Reading side-chain changes in a nanobody against a thioesterase domain

The target is a thioesterase domain-containing protein from Actinomycetes: MTDPDFHRQWADFYEDVDDVAVSLGLQPVSADDDHVHLRMPLQPHIRQIAGMFSAASLFGLADVCATWLAMRHVPQGQFPLLVQSSTNLIANTSGGHAHAVATLVKAGRTLVVAQVRVTDDTDRVLAVVTNTMVPR

The starting nanobody, numbered sequentially along its chain, is: EVQLQESGGGLVQAGGSLRLSCAASGRLSSVLYIGWFRQAPGKEREFVAEIDWSGGSTYYADSVKGRFTISRDNAKNTVYLQMNSLKPEDTAVYYCAALTNYGSYGHYWGQGTQVTVSS

A model of the two together, with the target as the first chain:
């Protein structure tokens, strides 16, 4: 069951904050303890020269998505710090949105590992990212 | 389940206008956005426009920005795509789709309506 407070938590977290998630135009879709779904509209400041998503923007979307999932699995007062990432950029798109869905590979005491599937609006895979995070 | 039905397609001369309708029914409480996509022969389906189901925000592909307007009639659960200044390049089958709490637009599609723009 999706968390009914996710959109409010997102808005509160980024209120009056300069953050890459705000700069990328990331939008919350849904979340629970097992997944976080964000999307990113294609806008001029995140395009590469050919008019598609920059690789940096796709990684940024996935990273923020994985971090929000991991935040649900670290002790209160701690933050999931990224220590390793593997990114495979598979395809791209010239319109619409990129969607990121993060799911858990492992939520342990010392490590949280998340995998993020990045797709376009039609569920075509654009990237797959695996992030290893350490509660601090 | 969400069900979507498009209407309003047809043949129109370049420079003309059409209004497409997308009637939504079923379990609408799960819908976050309604979007329009199009597919020309031999091409991949592409994003055109979307509207927040609550009616607040809209977003357009660059190729239609300024010419197309998406809107919603809350009382009728219907989303409209007003297409002005039509070009032959706009010729395609137009589909509406719903984005719900789970998944991308790919779960709920209408049957499509043909738009043909002649020069």
């Amino acid at each position: 069951m999706t968390d009914p407070d996710f959109h409010r938590q997102w808005a509160d977290f980024y209120e009056d904050v300069d953050d890459v998630a705000v700069s990328l135009g990331l939008q919350p879709v849904s979340a629970d303890d097992d997944h976080v779904h964000l999307r990113m509209p294609l806008q001029p400041h995140i395009r590469q020269i050919a008019g598609m998503f920059s690789a940096a923007s796709l990684f940024g979307l996935a990273d923020v998505c994985a971090t929000w999932l991991a935040m649900r699995h670290v002790p209160q007062g701690q933050f999931p710090l990224l220590v390793q990432s593997s990114t495979n950029l598979i395809a791209n798109t010239s319109g619409g949105h990129a969607h990121a869905v993060a799911t858990l590979v492992k939520a342990g005491r010392t490590l949280v590992v998340a995998q993020v599937r990045v797709t376009d609006d039609t569920d075509r895979v654009l990237a797959v990212v695996t992030n290893t995070m350490v509660p601090r | 389940e969400v069900q979507l039905q498009e209407s309003g397609g047809g043949l129109v001369q370049a420079g003309g206008s059409l209004r497409l309708s997308c009637a939504a029914s079923g379990r609408l409480s799960s819908v976050l956005y309604i979007g329009w996509f199009r597919q020309a022969p031999g091409k991949e389906r592409e994003f055109v426009a979307e509207i927040d189901w609550s009616g607040g925000s809209t977003y357009y592909a660059d190729s239609v920005k300024g010419r197309f307007t998406i809107s919603r009639d809350n009382a009728k659960n219907t989303v409209y795509l007003q297409m002005n200044s039509l070009k032959p390049e706009d010729t395609a089958v137009y589909y509406c789709a719903a984005l719900t709490n789970y998944g991308s637009y790919g779960h709920y599609w209408g049957q499509g309506t043909q738009v043909t723009v002649s020069s």

Every structure and outcome here is computed, and none has been checked by experiment.

Binder Leu32, in CDR1, packs against Val29 on a target strand. In which direction does L32A shift predicted affinity? Sharply downward. The candidate has no reliable modelled pose. Alanine's lone methyl group is probably too short to keep the hydrophobic contact with the valine.

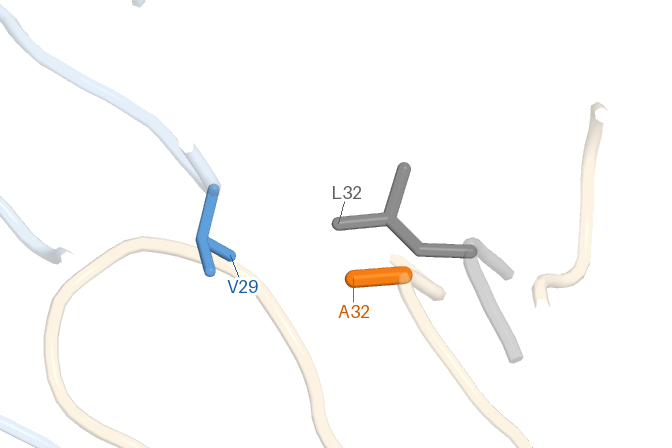
Close-up of L32A near target Val29, with the old side chain gray, the new one orange and the target's residues blue. These views use one predicted model apiece and draw its polar contacts as dashes; the text follows the consensus of the predictions, so the two can differ.

Would you say L32P, replacing that same leucine against Val29, pushes predicted affinity up or down? Far down, again without a dependable pose. Proline is nonpolar, but its ring folds back onto the backbone, so it probably lacks leucine's reach and may also distort CDR1.

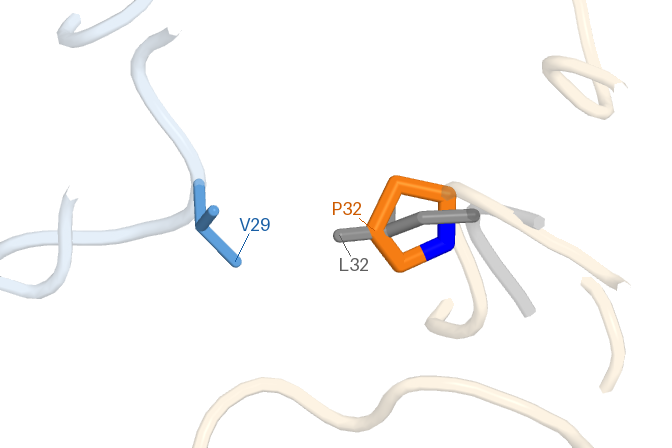
Close-up of L32P with target Val29.

Binder Tyr33, also in CDR1, packs against target Arg39 and hydrogen-bonds to it. If we swap in Y33L, does the binder hold on any differently? Yes, it is predicted to lose much of its hold, and its placement becomes uncertain. Leucine offers neither a flat ring nor a hydroxyl, so it likely fits the arginine poorly.

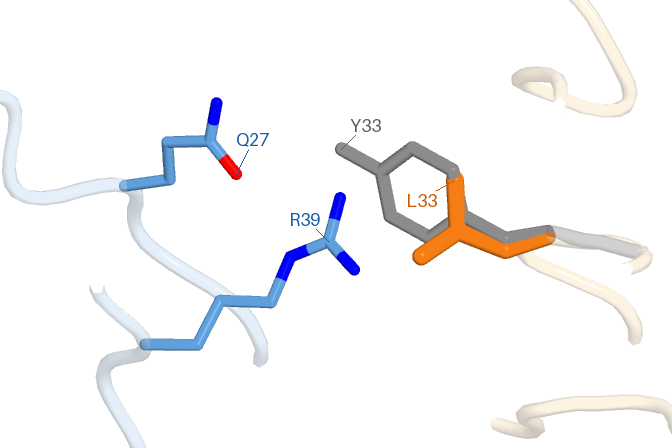
Y33L laid onto the earlier design's pose, with target Gln27 and Arg39.

Binder Tyr59, in CDR2, lies against target Pro41, Gly96 and His97 and hydrogen-bonds to the backbone of Leu42 and Gly96. Which way does Y59S move affinity? Predicted affinity falls steeply, and no trustworthy pose emerges. Serine keeps a hydroxyl but holds it close to the backbone, and this design may be unable to absorb the loss of reach.

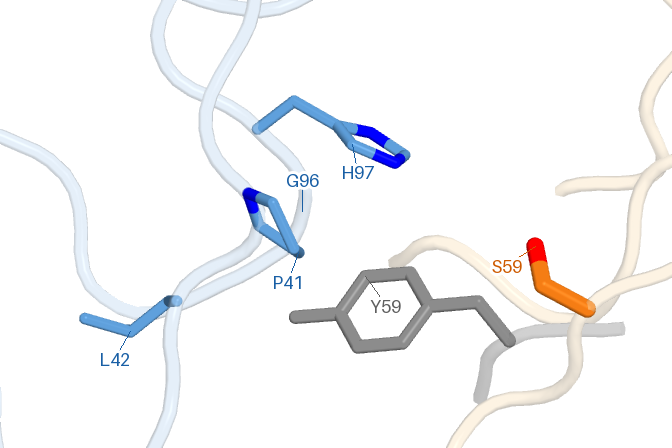
Close-up of Y59S with target Pro41, Leu42, Gly96 and His97.

What is your view of Y33D, which puts a negative charge where the binder's tyrosine meets target Arg39: up or down? Far down in the prediction, with no settled pose. A salt bridge sounds plausible, but aspartate is short and gives up the ring's surface. Binder Glu50 also already pairs with that arginine, so another acid may add little.

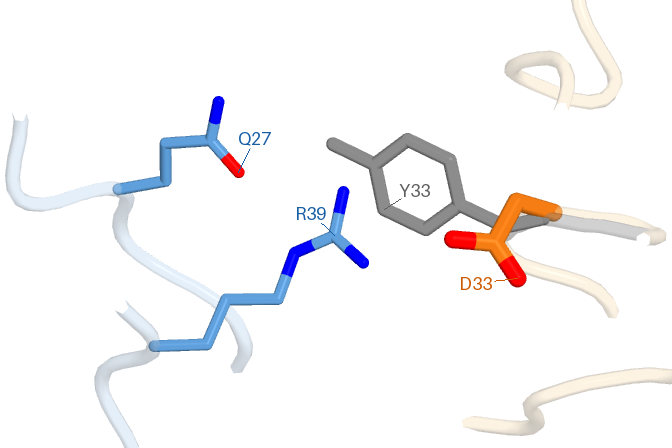
Y33D laid onto the earlier design's pose, with target Gln27 and Arg39.

Binder Gly103, in CDR3, only grazes target His37. Does the G103H variant grip any differently? Yes, it is predicted to grip far better, and it becomes the best design so far. His103 itself makes no lasting target contact, but binder Ser104 now packs against His37, and binder His107 against target Asp121. The benefit seems indirect, perhaps because replacing a flexible glycine changes how the loop sits.

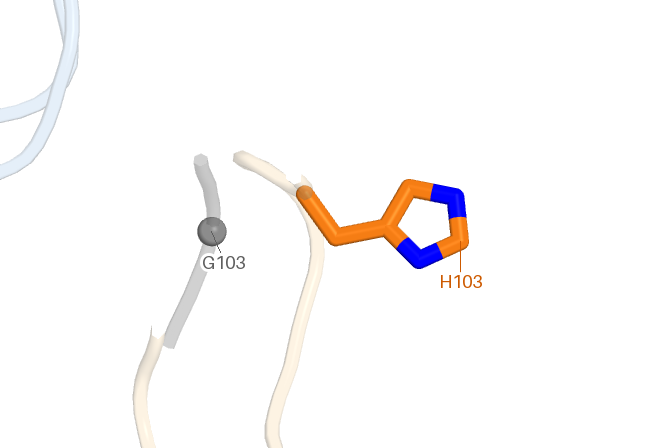
G103H with the old binder laid onto the new pose and no target residue close enough to draw.

In the design carrying His103, binder Tyr33 still packs against target Arg39. In which direction does Y33W send affinity? Strongly downward, according to the prediction. Tryptophan keeps the contact with Arg39, but binder Ser104 loses both its packing and its backbone hydrogen bond to target His37. The larger ring may nudge the binder enough to unsettle CDR3.

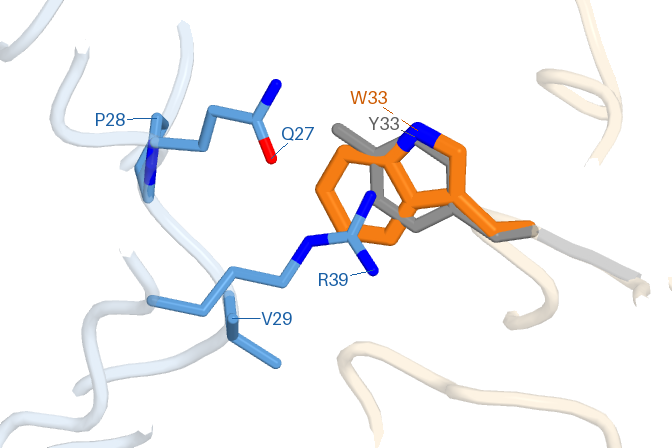
Close-up of Y33W with target Gln27, Pro28, Val29 and Arg39.

Binder His107, in CDR3, packs against target Asp121 and hydrogen-bonds to its backbone. Would you expect H107Q, combined with Y33W at the Arg39 contact, to raise or lower affinity? Predicted affinity is much lower, and the pose is unreliable. Y33W already costs a great deal alone, so the pair says little about glutamine except that it brings no rescue.

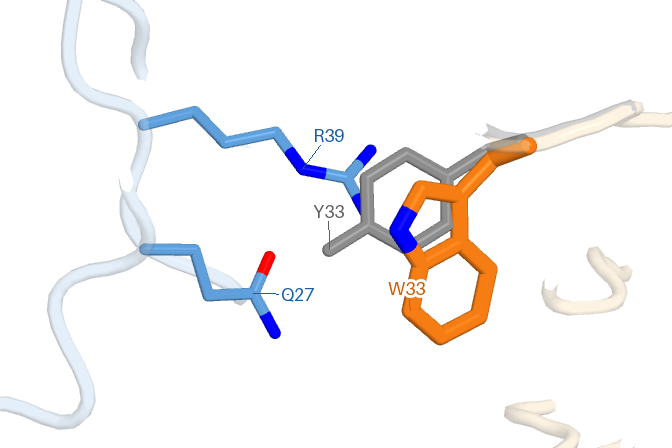
The Y33W change of this pair laid onto the earlier design's pose, with target Gln27 and Arg39.

Binder Gly106, in CDR3, has no consistent contact with the target. If we put in G106P, does the hold change? Yes, the predicted hold is far weaker, with no convincing pose. Glycine allows backbone angles that proline forbids, and the loop may need that freedom to place its neighbors.

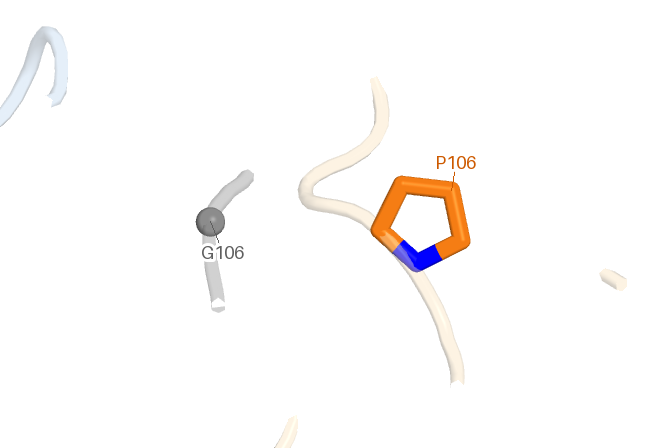
G106P laid onto the earlier design's pose, with no target residue close enough to draw.

Binder Leu32 now touches target His7, in a helix, as well as Val29. Binder Ser104 hydrogen-bonds to target Ser30 and His35, packs against His35 and His37, and bonds to His37 through its backbone. Which way do L32I and S104H together shift affinity? Steeply downward in the prediction, leaving the pose in doubt. Isoleucine branches closer to the backbone, and histidine could crowd the serine's polar niche, but either or both may be responsible.

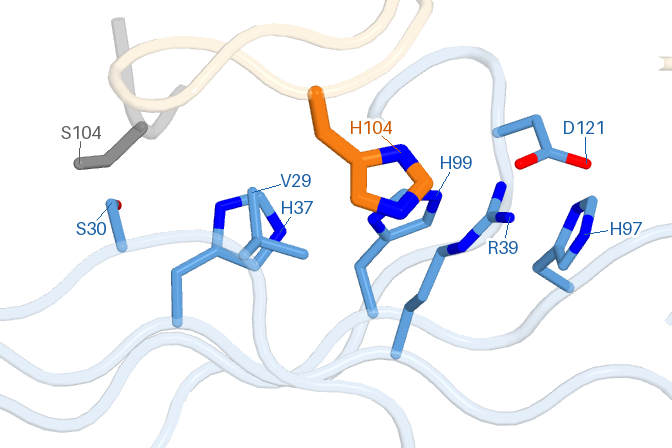
S104H laid onto the earlier design's pose, with target residues including Ser30, His37 and Arg39.

Binder Tyr102, in CDR3, just brushes Thr2 near the target's N-terminus. Do you think Y102D pushes affinity up or down? Down, by a large predicted margin. Asp102 brushes Thr2 too, but binder Leu99 loses its packing on target Val29 and His99, and binder Ser104 loses its backbone bond to His37. The local contact does not explain this; the loop may shift in this particular sequence.

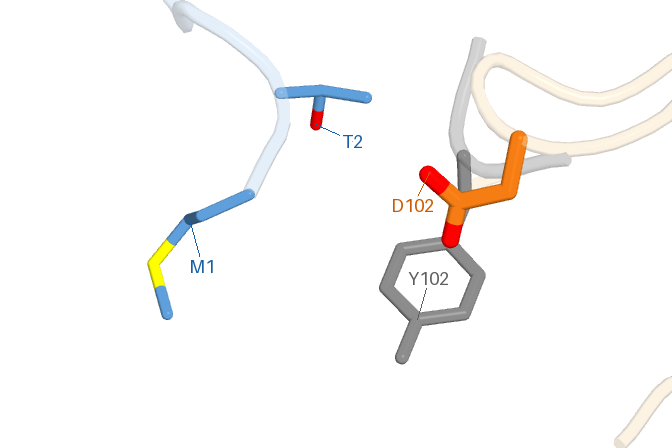
Close-up of Y102D with target Met1 and Thr2.

If Y33H puts a different ring in place of the binder tyrosine lying against target Arg39, does the binder hold on differently? Yes, its predicted hold drops greatly, and it has no secure pose. Histidine is smaller and more polar. With leucine, aspartate and tryptophan also faring poorly, the site appears to favor tyrosine's particular size and shape.

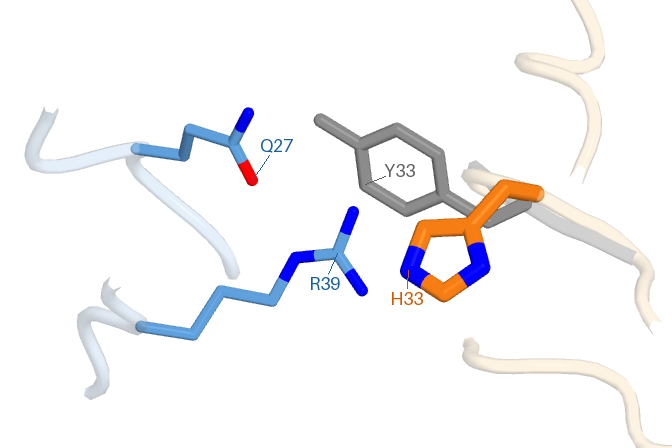
Y33H laid onto the earlier design's pose, with target Gln27 and Arg39.

Binder His107 rests against target Asp121 and bonds to its backbone. In which direction does H107Y move affinity? Upward; predicted affinity rises, and this candidate, with His103 and Tyr107, becomes the best design so far. Tyr107 hydrogen-bonds to target Arg39, His99 and Asp121 and packs against the latter two. Its longer reach and a hydroxyl that both donates and accepts likely suit this polar cluster. That seems to outweigh the packing lost between binder Arg45 and target Thr122, and between binder Ser104 and target His37.

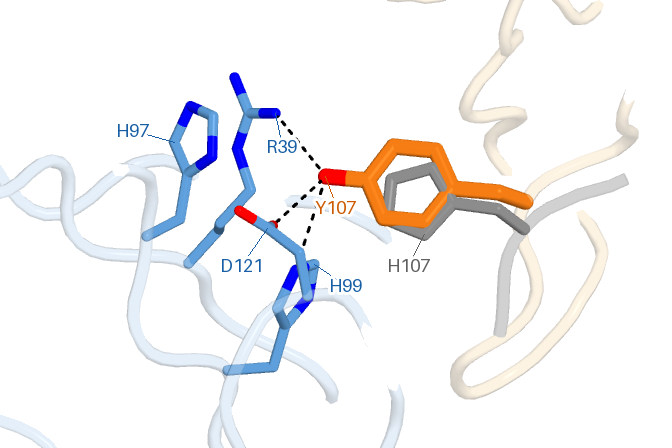
Close-up of H107Y with target Arg39, His97, His99 and Asp121.

With Tyr107 beside it, binder Gly106 still makes no lasting target contact. Would you call G106P a step up or down here? A large step down in predicted affinity. Pro106 packs against target His37, and binder His103 gains contact with His35. However, binder Leu99 leaves target His99, and binder Tyr59 loses its bond to the Gly96 backbone. A stiffer loop probably makes these new contacts at the expense of the overall fit.

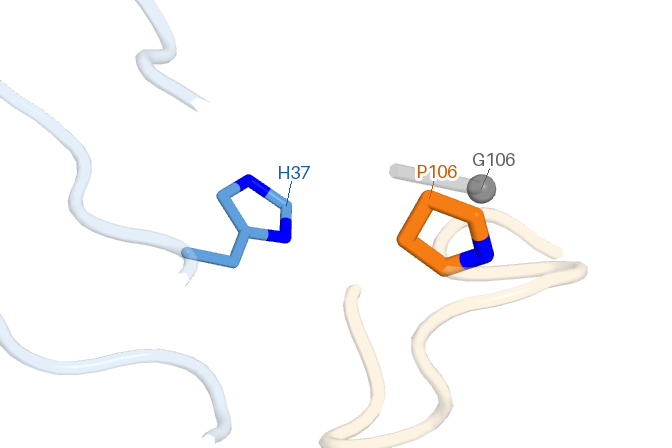
Close-up of G106P with target His37.

In the design carrying Tyr107, binder Tyr102 grazes target Thr2, while binder His103 grazes Ser30 and His37. If we swap in Y102D and H103G together, is the hold any different? Yes, it is predicted to improve, and this candidate becomes the best design so far. Asp102 lightly touches Thr2, and the restored Gly103 lightly touches Thr2 and Ser30, which does not explain the gain. Neither change can take the credit alone. Since Y102D was costly alongside His103 and His107, its effect probably depends on the rest of the loop.

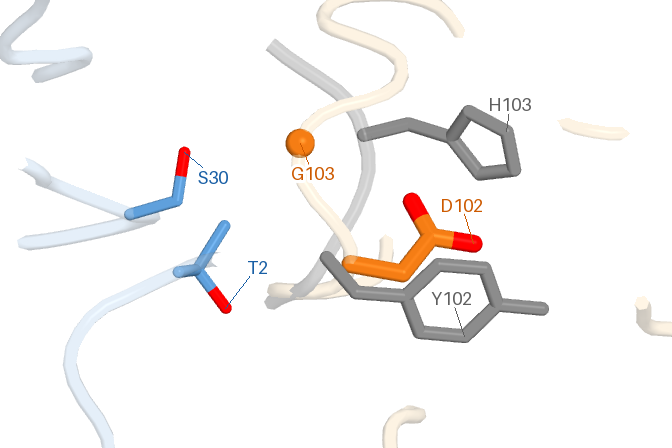
Close-up of H103G and Y102D with target Thr2 and Ser30.

Binder Tyr59 still covers target Pro41, Gly96 and His97 and bonds to the backbone of Leu42 and Gly96. Which way does Y59N shift affinity? Neither way; predicted affinity is about the same, so Tyr59 stays. Asn59 only skims His97, while binder Arg45 regains its packing on target Thr122. The contacts do not fully explain this tolerance. The revised CDR3 may make the binder less reliant on position 59, though serine and asparagine are never compared in the same design.

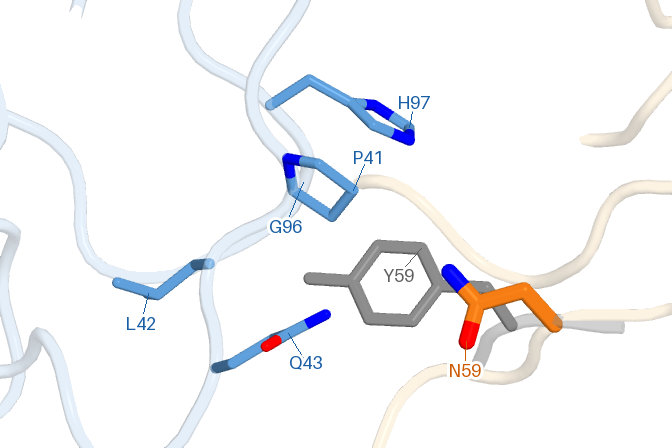
Close-up of Y59N with target Pro41, Leu42, Gln43, Gly96 and His97.

The best design overall differs from the start by Y102D and H107Y, with glycine back at 103. Its modelled interface is confident, and its predicted binding is far better than the start's. Its sequence is: EVQLQESGGGLVQAGGSLRLSCAASGRLSSVLYIGWFRQAPGKEREFVAEIDWSGGSTYYADSVKGRFTISRDNAKNTVYLQMNSLKPEDTAVYYCAALTNDGSYGYYWGQGTQVTVSS

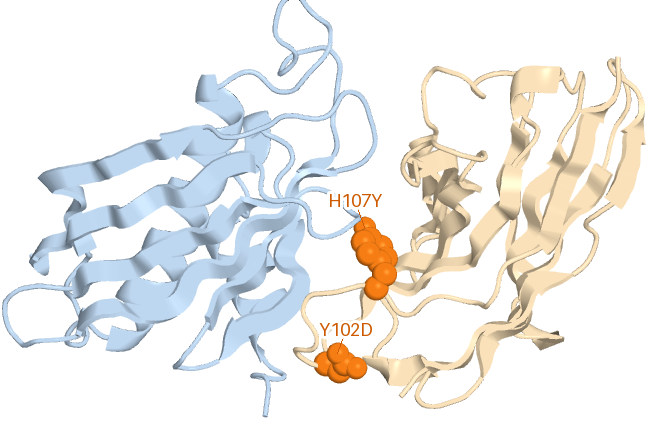
The whole final complex, with the target pale blue, the binder pale orange and the side chains that differ from the start as orange spheres.

The predictions favor a binder that covers the target's strands around Val29, Arg39, His97 and His99 and reaches the loop bearing Asp121. In CDR1, they favor leucine at 32 against His7 and Val29, and tyrosine at 33 against Arg39. In CDR3, they favor a tyrosine at 107 whose ring and hydroxyl link Arg39, His99 and Asp121. Nearby, nonpolar Leu99 packs on target Val29, Arg39 and His99, Tyr105 packs on His35 and Val101, and the Asn101 backbone bonds to Thr2, though none of these binder positions is varied.

Also untested but retained are binder acids facing target arginines: Glu44 with Arg124, Glu50 with Arg39, and Asp62 with Arg47. Framework Phe37 lies against target Asp121, and Phe47 against Gly96 and His97. Binder Tyr59 makes broad contact, yet asparagine does about as well in the final design.

The predictions argue against alanine or proline at binder position 32, any of the tested replacements at 33, proline at 106, the L32I and S104H pair and, at least in the starting design, serine at 59. Positions 102 and 103 hardly touch the target but can shift predicted binding greatly, so they are best judged together with the rest of CDR3.